Target, Immunity protein 30 domain-containing protein: MKLVEKLNSIFSMDDEVEKENAIEAIGDILEYGGLDTNEIIEGVNSLISYVVLEKNDTLKESILHTINNAIVYQNVAAEISLDVFIPYISSLKVEYLTYVISFLGFSGNHKYVPILETFLIHPSKEIQEAAKEALSEIKYRNSNIKE

Starting nanobody binder, numbered sequentially: EVQLVESGGGLVQPGGSLRLSCAASGRTDSIRIMAWFRQAPGQEREFVAGIFLRPGTTLYADSVRGRFTNSRDNSKNTLYLQMNSLRAEDTAVYYCAAADWRGPFGISLASRYDYWGQGTLVTVSS

Modelled complex:
Amino acid sequence: MKLVEKLNSIFSMDDEVEKENAIEAIGDILEYGGLDTNEIIEGVNSLISYVVLEKNDTLKESILHTINNAIVYQNVAAEISLDVFIPYISSLKVEYLTYVISFLGFSGNHKYVPILETFLIHPSKEIQEAAKEALSEIKYRNSNIKE
Amino acid sequence: EVQLVESGGGLVQPGGSLRLSCAASGRTDSIRIMAWFRQAPGQEREFVAGIFLRPGTTLYADSVRGRFTNSRDNSKNTLYLQMNSLRAEDTAVYYCAAADWRGPFGISLASRYDYWGQGTLVTVSS
């Protein structure tokens, strides 16, 4: 069963605890690998589409953590649909916002610089530092890649 | 239950190089991230470089990018920081840190780290 099909089944569950446990299990799979890269990209894009609409805070964090595992352990940040977050980014709680800021940084995509710069003056020190890290990562990747 | 021991600090002239080592021992199986932090006299502790150990993904503070390189020796369970083109502002006590951090991205935060070494002094002076 492909990752996208497995995720569709999980998000159709009624029981929030069962759904959360299943998402955490997907996170473990993405941590250890063994899936085809295109399957991972499609699955992560599905996770992004779900998480921006999710209202349950615990489940939202579990989904963001699962996306984070794919970015860290499978190195897919440049190839996933992070634009989906942009309309929602200003309304995210601090802990969720730090995930998204980091995702934008590891994508290496210069188009995210303007929105990340708005977070340099955010009331939360944690958000300010995350934005600095993300901006530094984008700047570095764009400077060195063209060489 | 994890112990971290830094070494390799010393006195070096501007433009010089130094390699720091952090030897990890104890129950290191669960450690997922390691990092170098530094603290200059009268300053707050700041992030220098960090690594997600299994994939080898490395982050650097903007002030050290292109000059400093993390690497590791899996056979010796040791993290290295190669510091090139050293400047006077690199003078600090350098700390190794480690954690089983499973939360959000952004390993630049000192609060992510459960285990800390005692530090090794780097002095960059003519």

The structures and binding effects below, however plausible, were computed rather than measured.

## Step 1: L59K

L59K changed a CDR2 leucine whose contacts were unknown, since the starting binder had no reliable pose. The predicted verdict was destabilizing for binding. The variant could not be placed confidently either, so no contacts explained the result.

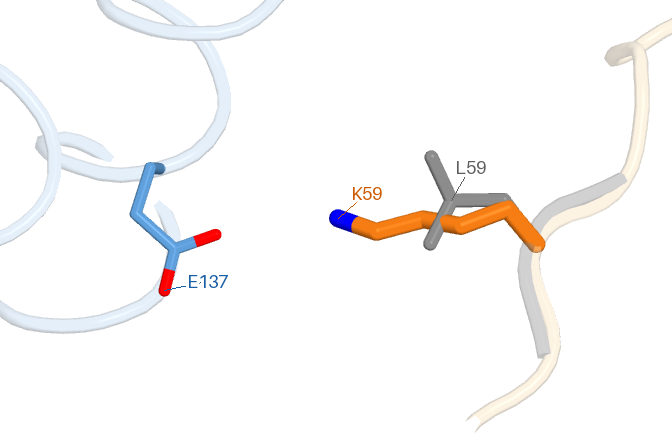
Binder mutation L59K near target E137, with the old side chain gray, the new one orange and target residues blue. Throughout, dashed lines are the polar contacts of just the one model drawn; only those that persist from model to model count as bonds in the text.

## Step 2: G103R

G103R replaced a CDR3 glycine, also without assignable contacts. Per the model, it probably impaired recognition of the target. The pose remained uncertain, though the loop may have needed glycine's small size or flexibility. The starting design remained the parent sequence.

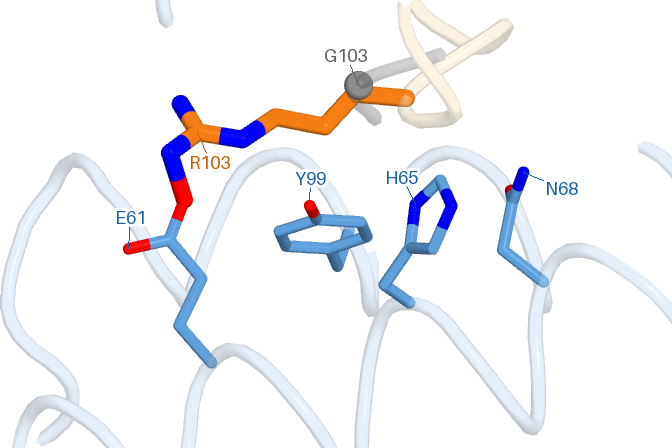
Binder mutation G103R with target E61, H65, N68 and Y99.

## Step 3: L59R+G106I

L59R+G106I altered CDR2 and CDR3 of the still unplaced binder. The prediction put this pair far above the parent sequence, and both mutations were carried forward.

In the resulting pose, binder R59 lay against target F106 and E137 and formed a salt bridge with the latter, despite the nearby positive charge of target R141. Binder I106 packed against target T98 and A130. Charge pairing and added nonpolar surface plausibly anchored the two loops, although this step did not separate their contributions.

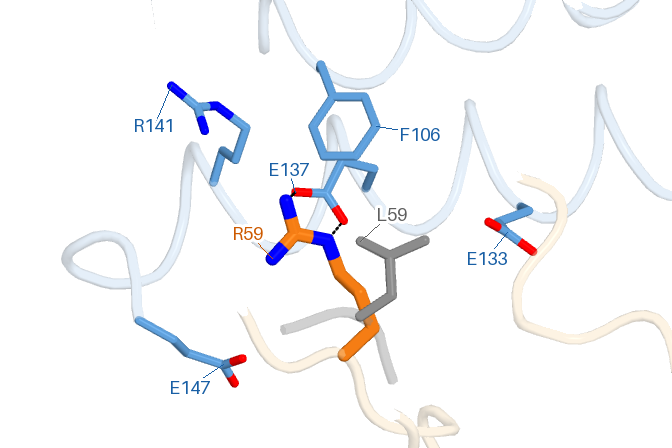
Binder mutation L59R with target F106, E133, E137, R141 and E147.

## Step 4: G103T

G103T added a branched side chain where the binder's glycine had grazed target N68 and Y99. Predicted binding deteriorated.

Threonine made only marginal contact with target H65, N68 and Y73. The binder gained contacts elsewhere with target E31 and S102, but its R59, R65 and R102 lost interactions with target F106, Y140 and E61, respectively. A side chain here may have reshaped CDR3 and shifted the interface.

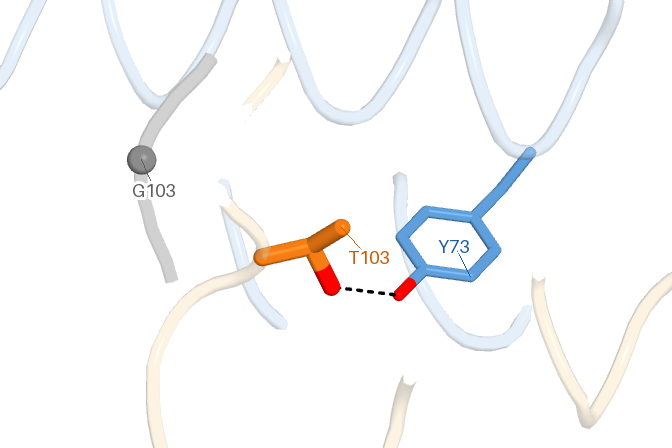
Binder mutation G103T near target Y73, with the old binder overlaid on the new pose.

## Step 5: T58P+R102S

Before T58P+R102S, binder T58 in CDR2 had brushed target E147, while R102 in CDR3 had formed salt bridges with target E24 and E61, plus packing and a backbone hydrogen bond with H65. According to the prediction, the pair made the binder worse at holding the target.

Proline found no stable partner, and serine only skimmed target H65. Binder P55 lost its packing against target Y73, as did binder R59 against target F106 and E137. Proline may have distorted CDR2, but neither mutation was tested alone.

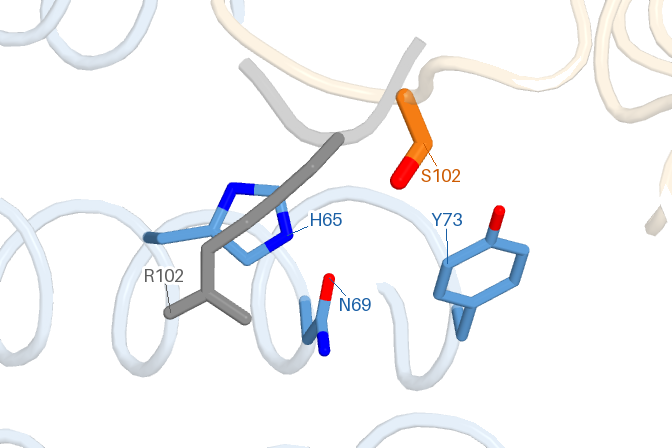
Binder mutation R102S with target H65, N69 and Y73, with the old binder overlaid on the new pose.

## Step 6: F52V+R102K

F52V+R102K shortened a CDR2 residue that had lightly touched target F106 and replaced the arginine engaging target E24, E61 and H65. The computed verdict was stabilizing for binding, and the variant became the parent sequence.

Binder V52 rested against target V72, whereas K102 made no persistent contact. Binder R65 gained a salt bridge to target E137, and the backbone of binder F105 hydrogen-bonded to target S102. The pair possibly let the binder settle more favorably, outweighing the lost arginine contacts.

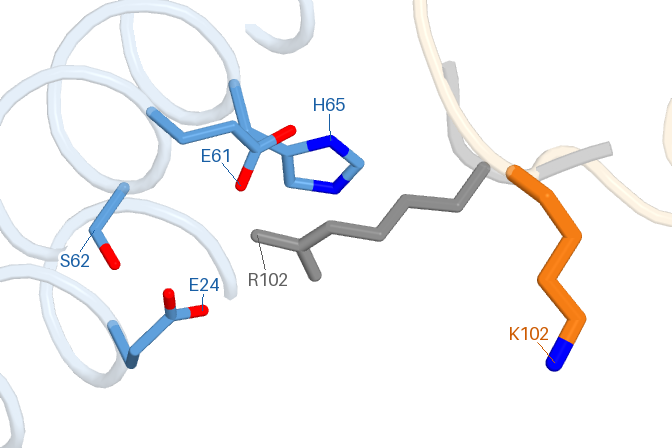
Binder mutation R102K with target E24, E61, S62 and H65.

## Step 7: R54H+T57R

R54H+T57R changed two CDR2 residues. Binder R54 had packed against target E31, Y32 and Y73, also holding E31 through a salt bridge and a hydrogen bond to its backbone. Binder T57 had grazed target V72 and F106. Per the model, the pair probably weakened recognition.

Histidine retained only the contact with target Y73. Binder R57 hydrogen-bonded to target N75 and lay against F106, but binder R65 lost its bridge to target E137. Histidine's shorter reach and largely neutral state may have contributed.

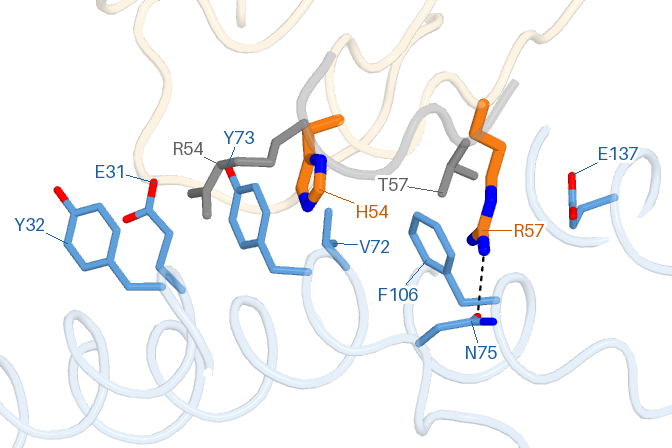
Binder mutations R54H+T57R with target E31, Y32, V72, Y73, N75, F106 and E137.

## Step 8: R32Y

R32Y replaced the CDR1 arginine that had formed a salt bridge with target E31. Modelling placed the variant below the parent sequence.

The new tyrosine met target Y73, but binder V52 slipped off target V72, and binder R54 and R65 lost their bridges to target E31 and E137. Aromatic packing apparently could not replace a charge pair that helped orient the binder.

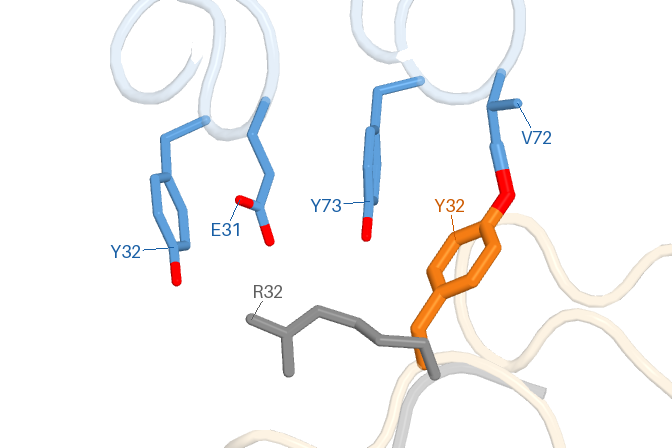
Binder mutation R32Y with target E31, Y32, V72 and Y73.

## Step 9: T58H+I107Y

T58H+I107Y changed a CDR2 threonine with no lasting contact and a CDR3 isoleucine whose backbone had hydrogen-bonded to target E133. Modelled binding declined.

Tyrosine kept that bond and added packing against E133, while histidine remained unengaged. Binder Y60 and R65 also gained contacts with target E147. These gains did not explain the decline.

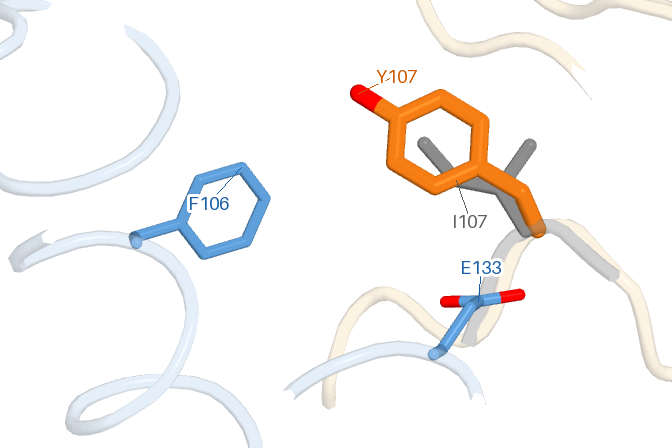
Binder mutation I107Y with target F106 and E133.

## Step 10: G103V+I106G

G103V+I106G altered CDR3, where the G103 backbone had hydrogen-bonded to target N68 and I106 had rested on target T98 and A130. According to the prediction, the binder became far worse at holding the target.

No reliable pose remained. Both the loss of isoleucine's nonpolar bulk and another replacement of binder G103 were plausible causes.

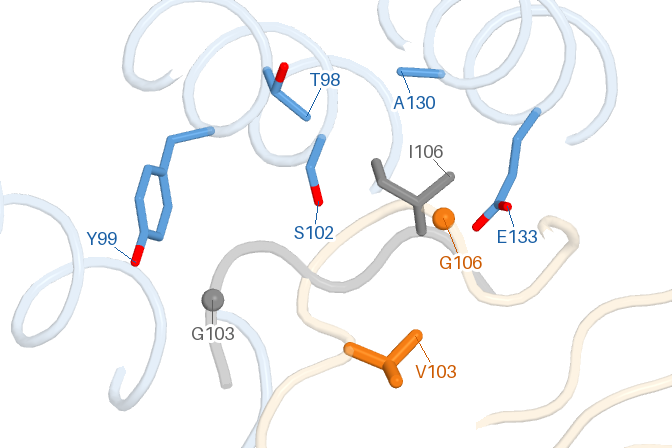
Binder mutations G103V+I106G overlaid on the earlier pose, with target T98, Y99, S102, A130 and E133.

## Step 11: R59L+P104L

Before R59L+P104L, binder R59 had packed against target F106 and E137 and formed salt bridges with E133 and E137. Binder P104 in CDR3 had sat against target T98 and Y99. The predicted verdict was strongly destabilizing for binding.

The variant could not be positioned with confidence. The leucines offered neither arginine's charge nor proline's backbone restraint, and either loss could have mattered.

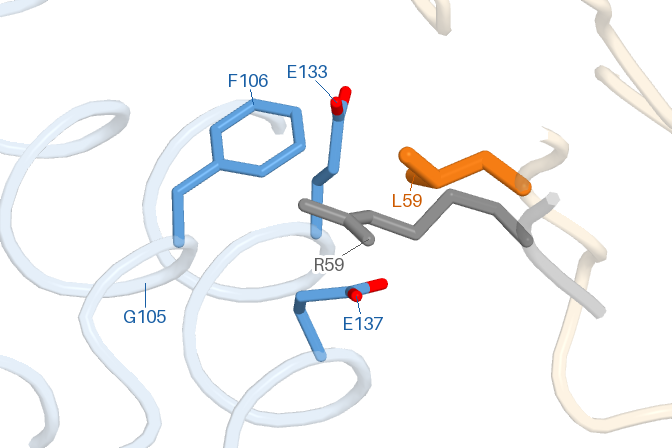
Binder mutation R59L with target G105, F106, E133 and E137.

## Step 12: P55G+A110L

P55G+A110L replaced a CDR2 proline lying against target Y73 and a CDR3 alanine without a steady partner. Per the model, the pair probably enhanced recognition, and both mutations were retained.

Neither new residue touched the target consistently, and binder R54 lost its salt bridge to target E31. The contacts therefore left the improvement unexplained.

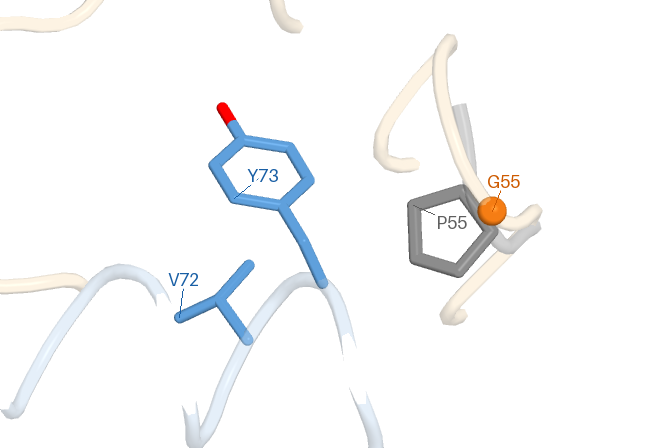
Binder mutation P55G with target V72 and Y73.

## Step 13: I106P+L109V

I106P+L109V changed two CDR3 residues: I106 had packed against target T98, E126 and A130, and L109 against target E129. The calculation placed the variant far below the parent sequence.

The pose became uncertain. Proline may have bent the loop and valine may have lacked reach, but their effects were not separable.

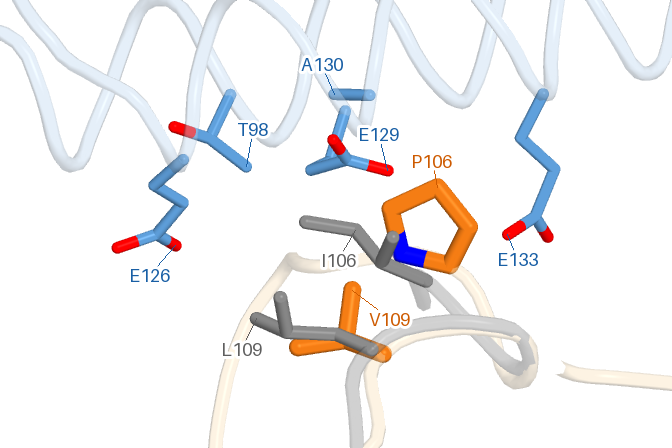
Binder mutations I106P+L109V overlaid on the earlier pose, with target T98, E126, E129, A130 and E133.

## Step 14: R59Q

R59Q neutralized the CDR2 residue that had lain against target F106 and bridged to E133 and E137, close to R141. Predicted binding deteriorated sharply.

Glutamine packed only against target E133, and binder F105 lost its backbone hydrogen bond to target S102. This single mutation suggested that arginine's charge pairing and packing outweighed any repulsion from target R141.

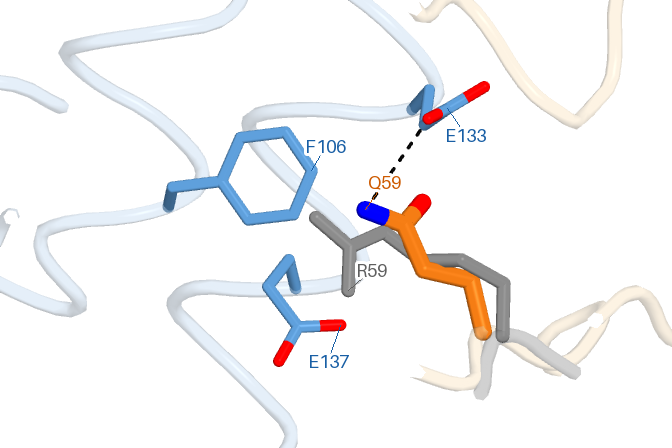
Binder mutation R59Q with target F106, E133 and E137.

## Step 15: I107M

I107M replaced the CDR3 isoleucine whose backbone had hydrogen-bonded to target E133. According to the prediction, it made the binder better at holding the target, and it joined the parent sequence.

Methionine kept the same bond, while binder R112 lost a salt bridge to target E126. An unbranched side chain may have suited the loop, but the contacts did not account for the gain.

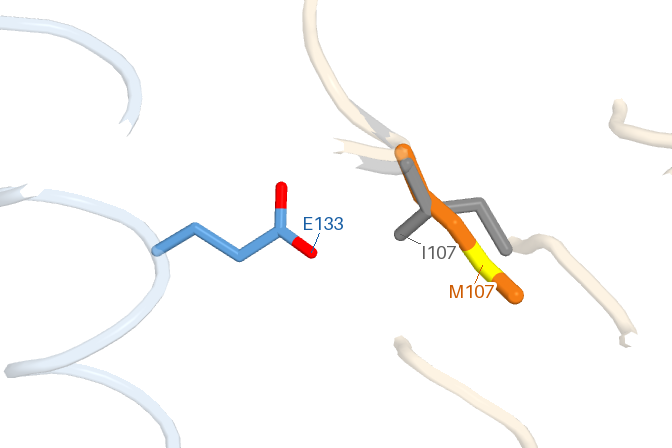
Binder mutation I107M with target E133.

## Step 16: R59W+F105G

Before R59W+F105G, binder R59 had packed against target F106, E133 and E137, bridging to both glutamates. Binder F105 in CDR3 had contacted target V72 and F106 and hydrogen-bonded through its backbone to S102. The computed verdict was destabilizing for binding.

Tryptophan kept arginine's packing partners and hydrogen-bonded to target E133, while the glycine backbone bonded to target N68. Binder I106 gained packing against target S102 and E133 but left E126. The missing salt bridges, the missing phenyl ring or both probably outweighed these gains.

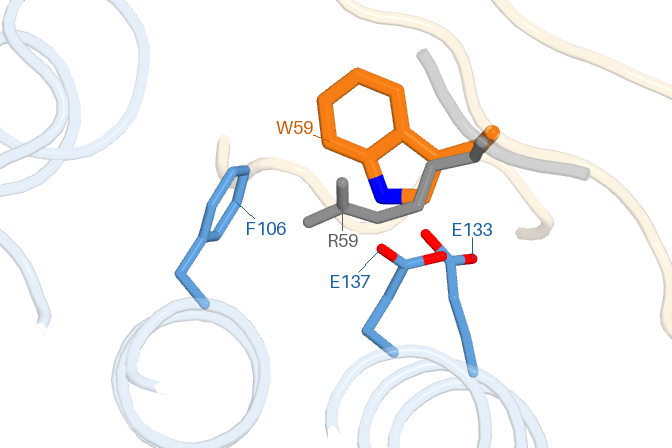
Binder mutation R59W with target F106, E133 and E137.

## Final design and target preferences

The best design carried F52V+P55G+L59R+R102K+G106I+I107M+A110L. It was predicted to bind far better than the starting design, with a confidently modelled interface.

Final sequence: EVQLVESGGGLVQPGGSLRLSCAASGRTDSIRIMAWFRQAPGQEREFVAGIVLRGGTTRYADSVRGRFTNSRDNSKNTLYLQMNSLRAEDTAVYYCAAADWKGPFIMSLLSRYDYWGQGTLVTVSS

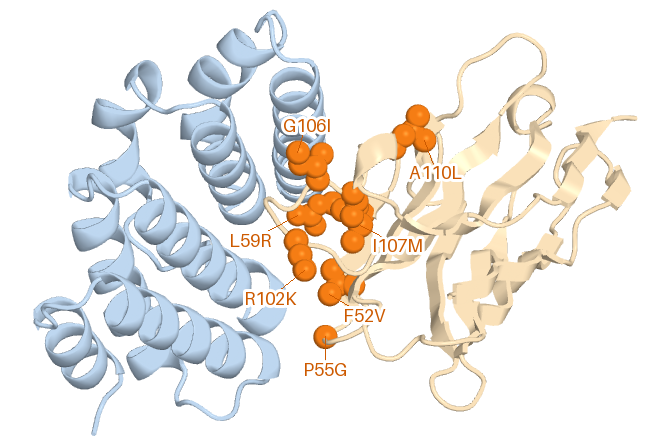
The final complex, with the target pale blue, the binder pale orange and side chains differing from the start as orange spheres.

The predictions favored long, positively charged side chains facing the target's acidic helices. Binder R59, paired with target E133 and E137, had the clearest support, followed by binder R32 opposite target E31. Binder R54 covered target E31, Y32 and Y73, and framework R65 engaged target S136, E137 and Y140.

They also favored nonpolar packing: binder V52 on target V72 and Y73, P104 on target T98 and Y99, F105 on target V72 and F106, I106 on target T98, E126 and A130, and L109 on target E126 and E129. These positions were tested only in paired mutations. The backbones of binder M107 and S108 added hydrogen bonds to target E133.

The predictions argued against removing the charge at binder positions 32 and 59, replacing binder G103 and, less directly, putting glycine or proline at binder position 106. Extra contacts alone did not ensure better predicted binding, and salt bridges from binder positions 54, 102 and 112 appeared dispensable.